The target was the YCII-related domain-containing protein from Mucor.

Target sequence: MTDKHHFMVVLHDYTDSGALDRRLSVRDKHLQGALKAESEGNLLVGGAILDNHESSKMKGSVLLLAAKSIEEIDDMIIQDPYYKAKVWEKWEVYPIKW

Starting nanobody, numbered sequentially along the chain: EVQLLESGGGLVQAGDSLRLSCAASGRTFSTYPLGWFRQAPGKEREFVAAISANRDSTYYADSVKGRFTISRDNAKNTVYLQMNSLKPEDTAIYYCAAIRRGVDLETITAEKVRYWGQGTQVTVSS

Co-folded model of the target and the binder:
């Protein structure tokens, strides 16, 4: 994949009272997909966004991805268990240099 | 390939109603929030209305709220803009738009659009 670029993606969870429970319910499936993407070189870094370090309530995700375009990033996100289970509501994509 | 095709524009009088249609490809219809922008002469394209891809959530610019209604027909992969109580200020080219997944639909701007239609002219005479 000679034309891949790096992107930082900031994802925001839904803010309803059930969102964290939905995130926890599919976390294992999400992590399996993340490990696969990492092994394929498509996911470089991933982590949860927290409300703060004291309570550590997850409210989003940050990803460093390799993809050909923002459209490909959007396609990857909508296939993720977190999107399908209504954990991720919206996201921002930033082109970055390594 | 054509992703979005608008129809239904025309010349009407102030106070009239007009319904615009946007036929989308099946993939575009099911993938993206769909909506309408408009561009009056000498102005930038401005958001008019949008409907979410998987939910019946609708969004409207303040200038059209209460007068315009966005809806869809899933069997025809078509989105509609019903425009009532038309004013001369509504005169513009109306564009169907496929909006990127994941953007904040409360603040829709033209840079968030993935595909544009070719546009259909709406002219409202006083």
């Amino acid at each position: 994949m000679t034309d891949k670029h790096h992107f930082m993606v900031v994802l925001h969870d839904y803010t309803d009272s059930g969102a964290l429970d939905r995130r926890l319910s599919v976390r294992d499936k999400h992590l399996q997909g993340a490990l696969k993407a990492e092994s394929e070189g498509n996911l470089l870094v991933g982590g949860a966004i927290l409300d703060n370090h004291e309570s550590s309530k997850m409210k989003g995700s940050v990803l460093l991805l390799a993809a050909k375009s923002i459209e490909e990033i959007d396609d990857m996100i909508i296939q993720d268990p977190y999107y399908k289970a209504k954990v991720w509501e919206k996201w921002e994509v930033y082109p970055i240099k390594w | 390939e054509v992703q979005l095709l608008e129809s239904g524009g025309g010349l009407v009088q102030a106070g009239d109603s007009l319904r615009l249609s946007c036929a989308a490809s099946g993939r575009t219809f099911s993938t993206y929030p769909l909506g309408w922008f408009r561009q009056a002469p000498g102005k930038e394209r401005e958001f008019v209305a949008a409907i979410s891809a998987n939910r019946d959530s609708t969004y409207y610019a303040d200038s059209v709220k209460g007068r315009f209604t966005i809806s869809r027909d899933n069997a025809k992969n078509t989105v509609y803009l019903q425009m009532n109580s038309l004013k001369p200020e509504d005169t513009a080219i109306y564009y169907c738009a496929a909006i990127r997944r994941g953007v904040d639909l409360e603040t829709i701007t033209a840079e968030k659009v993935r595909y544009w239609g070719q546009g259909t002219q709406v002219t409202v005479s006083s």

All structures and binding outcomes here were estimated by computation, and none was measured.

The first design carried V103W in the binder's CDR3, and its predicted affinity stood below that of the starting nanobody. Neither version settled into a reliable pose, so contacts could not explain the drop. The start remained the current lead.

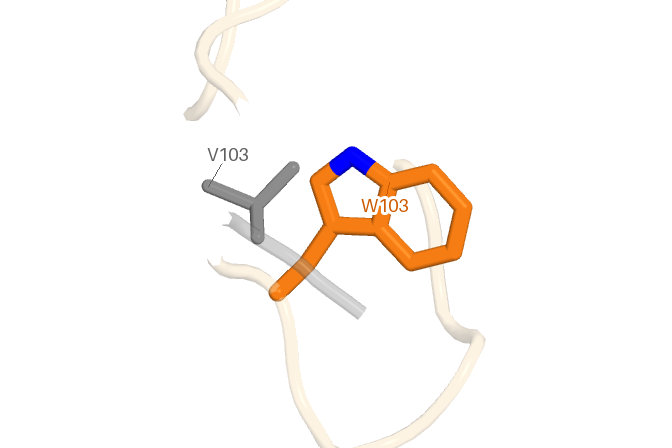
V103W, with the old side chain gray and the new one orange; target residues, blue in close-ups, are too distant to be drawn here. In every panel, a dashed line is a polar contact in that particular model; the description keeps to bonds found in a majority of the models.

Introducing T31D in CDR1 and N54Q in CDR2 greatly increased predicted affinity. The binder now had a defined pose, with its D31 resting against target I78. Its Q54 lay against target Y83 and K86 and hydrogen-bonded to Y14 and the Y83 backbone. Glutamine's extra methylene may have brought the amide within reach of both partners, although neither edit was tested alone. This became the current lead.

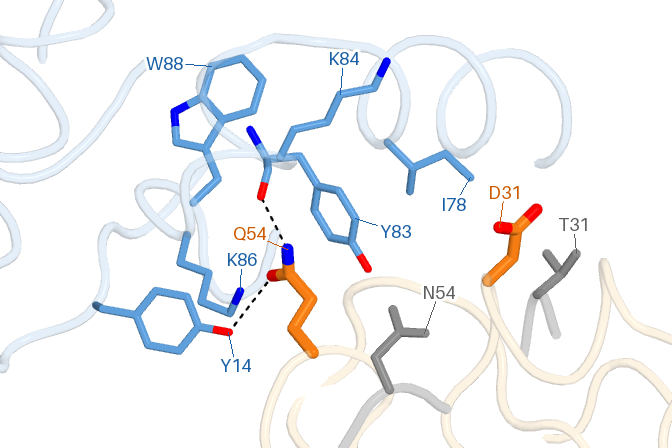
N54Q and T31D, with target Y14, I78, Y83 and K86.

Against the current lead, D104Q in CDR3 was predicted to bind far more weakly. Binder D104 had packed against target K90 and formed a salt bridge with it, whereas glutamine left no dependable pose. A neutral amide cannot pair charges with lysine, which probably contributed.

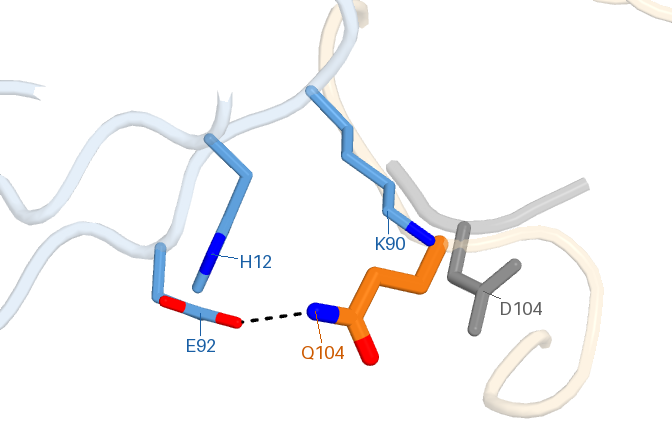
D104Q, with target H12, K90 and E92.

Taken together, Y32I in CDR1 and D104E were expected to bind much less tightly than the current lead. Binder Y32 had hydrogen-bonded to target E71, which an isoleucine side chain cannot do, and the pose became uncertain. Glutamate kept the charge at 104 but added length, so either edit, or both, could have been responsible.

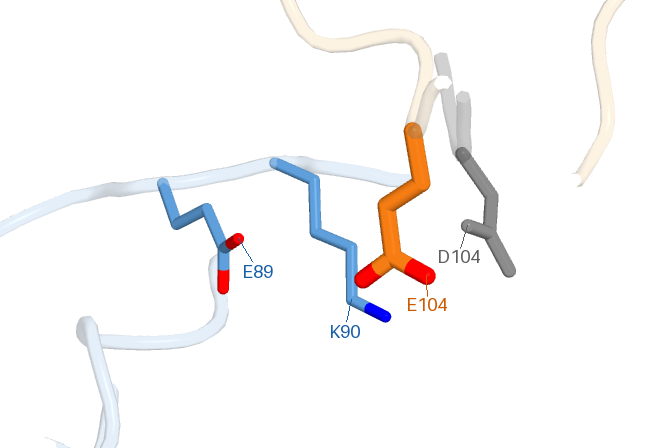
D104E, with target E89 and K90.

Next came R27K in CDR1 with G102F and R114M in CDR3, and predicted affinity worsened sharply. In the current lead, binder R27 and R114 formed salt bridges with target D75 and E71, respectively, while G102 made a backbone-to-backbone hydrogen bond with target W91. No convincing pose remained. Bulk at 102 and lost charge at 114 were both plausible causes.

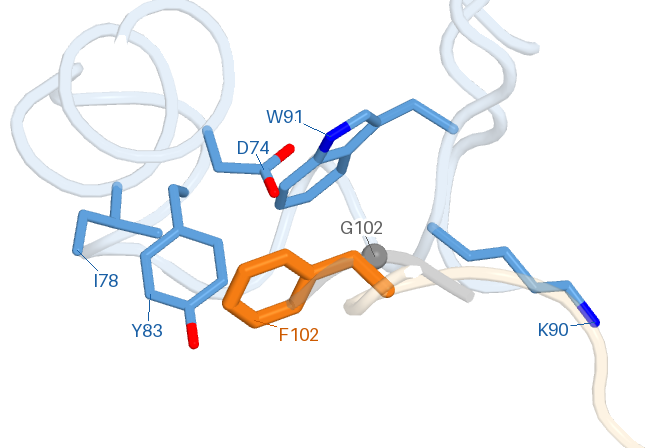
G102F, with target D74, I78, Y83, K90 and W91.

R100H with R101K in CDR3 was predicted to reduce affinity. Binder R100 had formed a salt bridge with target D74, but histidine made no lasting contact. K101 kept the arginine's packing against target D74, I78 and W91 and its bridge to D75, but lost the bridge to E71. Elsewhere, binder Y32 and R55 lost their contacts, while D56 gained a hydrogen bond to target Y14. Poorer charge pairing with the target's acidic helix was a likely explanation.

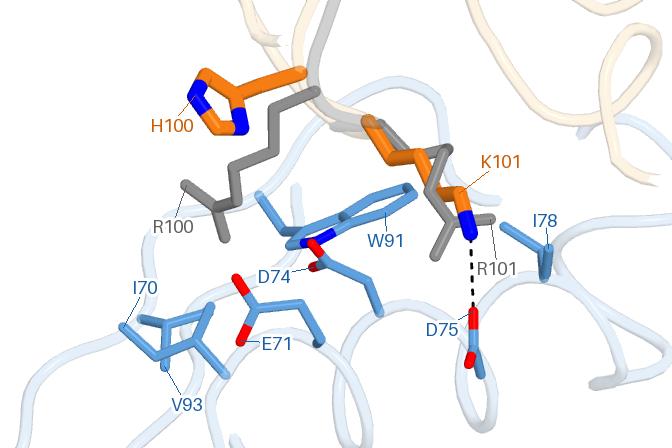
R100H and R101K, with target E71, D74, D75, I78 and W91.

After R55I in CDR2, predicted affinity stood above that of the current lead. Arginine had leaned on target Y14 alone, whereas isoleucine lay against both Y14 and K86. A neutral, branched side chain may suit the tyrosine ring and the lysine's aliphatic stem without bringing like charges together. Binder R101 also gained a hydrogen bond to the backbone of target E71. R55I was carried forward.

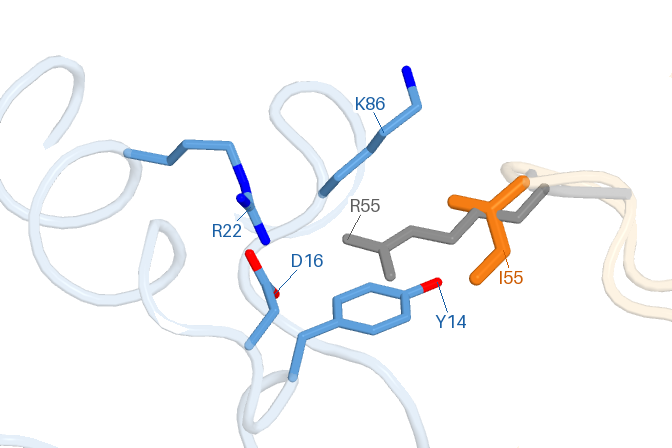
R55I, with target Y14, D16, R22 and K86.

Introducing I55L, R101E and D104G greatly decreased predicted affinity. The binder could no longer be placed reliably. The edits reshaped the side chain touching target Y14 and K86, reversed the charge facing D75 and removed the partner of K90. The charge changes seemed the likelier causes, though this design did not separate them.

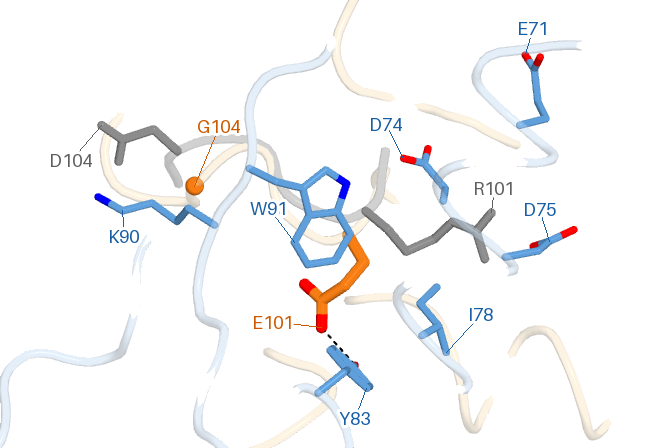
R101E and D104G, with target E71, D74, D75 and K90.

Against the current lead, F29L, D56G and E111S, one in each CDR, gave roughly equivalent predicted binding. None of these positions touched the target consistently, before or after. Binder R27 gained a salt bridge to target E71, and Q54 recovered its hydrogen bond to target Y14, which had lapsed, while R101 lost its bond to the E71 backbone. The edits were not kept.

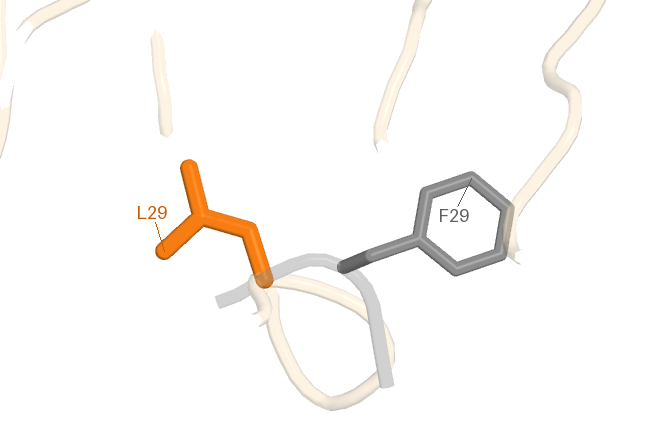
F29L, with no target residue near enough to draw.

A design with I99A and E111S, both in CDR3, was expected to bind about as tightly as the current lead. Again, neither the old nor the new residues made persistent contact. Binder R27 picked up bridges to target E71 and D75, and Q54 bonded to target Y14, but R101 slipped off target W91. These shifts brought no clear net gain, and the current lead stayed.

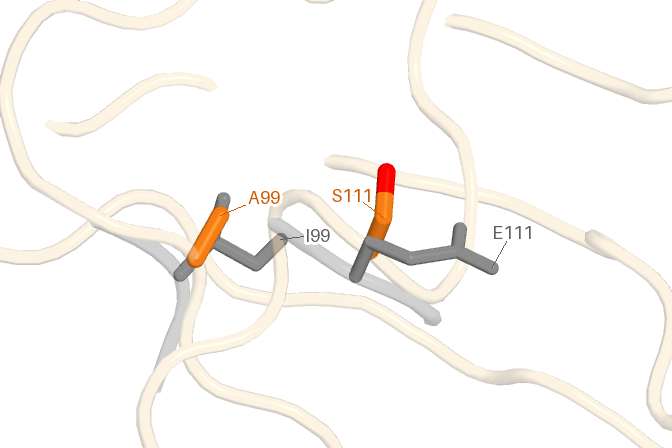
I99A and E111S, with no target residue near enough to draw.

With R100I, G102L and D104Y, computed affinity worsened greatly. The original binder residues had supplied a salt bridge to target D74, the backbone bond to W91 and the bridge to K90. Removing both charges while enlarging the glycine left no trustworthy pose, and the loss could not be assigned to one edit.

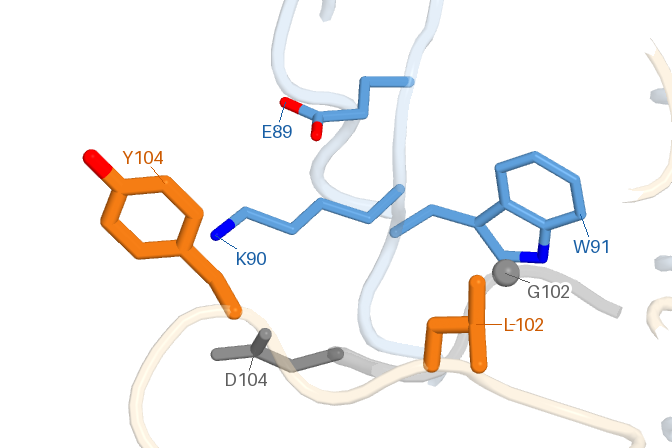
G102L and D104Y, with target E89, K90 and W91.

R27K, F29L and I99A together were predicted to enhance affinity. Binder R27 had no stable contact in the current lead, whereas K27 formed a salt bridge with target E71. Positions 29 and 99 still made no lasting contact. Binder D31 added packing and a hydrogen bond to target Y83, and Q54 regained its bond to target Y14. The lysine offered the most direct explanation, but it was never tested alone, and the other edits may have adjusted the loops. All three entered the current lead.

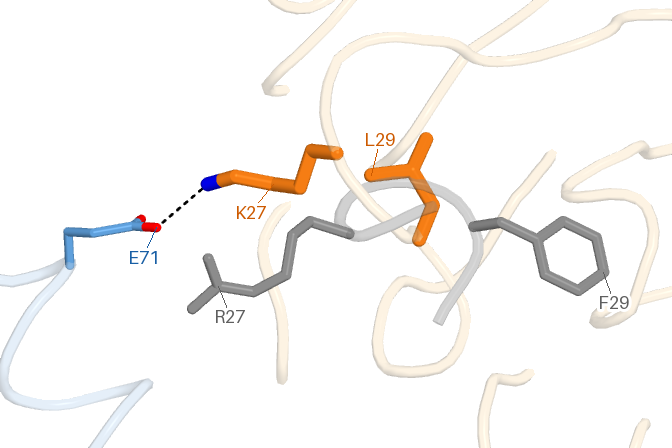
R27K and F29L, with target E71.

Modelled affinity after R101F fell below that of the current lead. Phenylalanine packed against target D74, I78 and W91, but gave up the arginine's bridges to E71 and D75 and its bond to the E71 backbone. Binder Y32 also lost its bond to E71. Packing apparently could not substitute for a positive charge beside this helix.

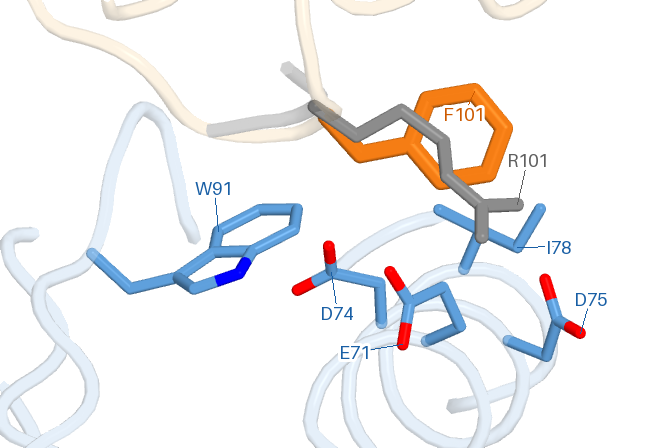
R101F, with target E71, D74, D75, I78 and W91.

Introducing G102D alone decreased predicted affinity severely. Glycine had bonded to the backbone of target W91, and aspartate left the binder without a settled pose. Such a close approach to a strand may leave no room for a side chain, or require backbone angles that glycine adopts most easily.

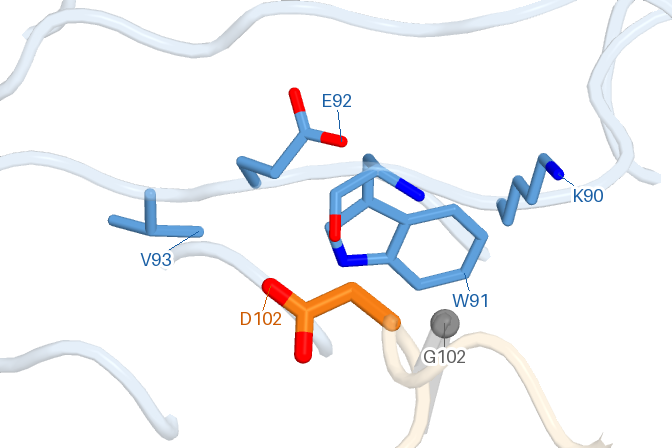
G102D, with target K90, W91, E92 and V93.

Compared with the current lead, D31P was predicted to bind far more weakly. Proline kept the contact with target I78 but lost both the packing and the hydrogen bond to Y83. Binder Y32 lost its bond to target E71, and R101 lost its E71 bridge and W91 packing, although R100 gained contacts with target I70 and D74. Proline's constrained backbone may have distorted CDR1 and shifted the wider interface.

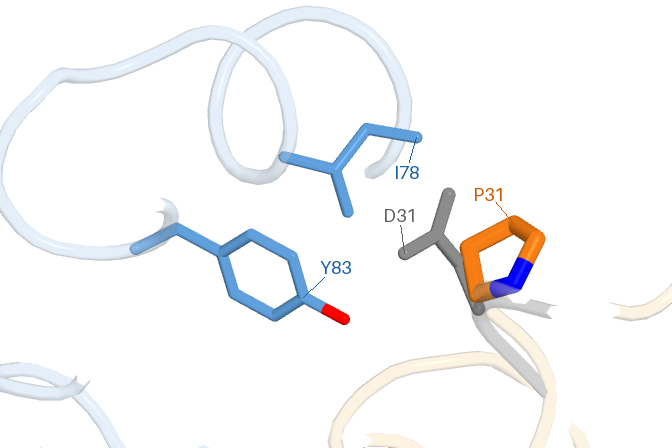
D31P, with target I78 and Y83.

Taken together, Y59M in CDR2 and G102P were expected to bind much less tightly than the current lead. No reliable pose emerged. Binder Y59 had only grazed target E89, so suspicion fell on replacing the glycine bonded to target W91. Proline restricts the backbone and lacks an amide hydrogen, though its effect was not isolated.

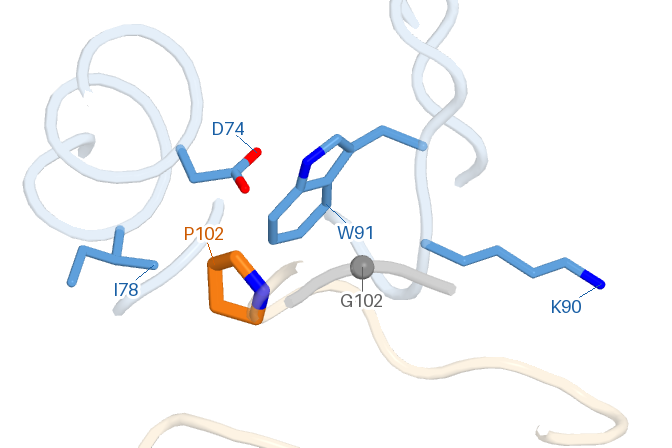
G102P, with target D74, I78, K90 and W91.

The best design overall carried R27K, F29L, T31D, N54Q, R55I and I99A. It had a confidently modelled interface and was predicted to bind far better than the start.

Its sequence: EVQLLESGGGLVQAGDSLRLSCAASGKTLSDYPLGWFRQAPGKEREFVAAISAQIDSTYYADSVKGRFTISRDNAKNTVYLQMNSLKPEDTAIYYCAAARRGVDLETITAEKVRYWGQGTQVTVSS

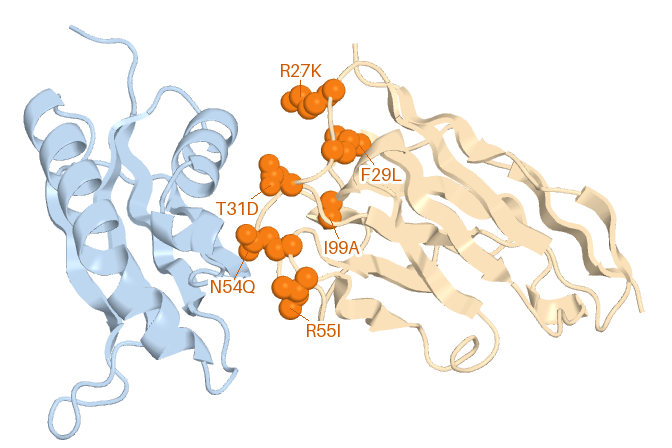
The whole final complex, with the target pale blue, the binder pale orange and side chains that differ from the start as orange spheres.

The predictions favored a binder that met the target's acidic helix with positive charge: K27 and R114 at target E71, and R101 bridging E71 and D75 while packing against D74 and W91. Binder Y32 added a hydrogen bond to E71. Around target Y14, I78, Y83 and K86, they favored D31 and Q54, which could both pack and hydrogen-bond, alongside hydrophobic I55. At the target's strand, they favored G102 for backbone pairing with W91 and acidic D104 opposite K90.

The predictions argued against proline at binder position 31 and against removing the charge at 101 or 104. Every design that replaced G102 or D104 fared far worse, making these the residues to preserve first.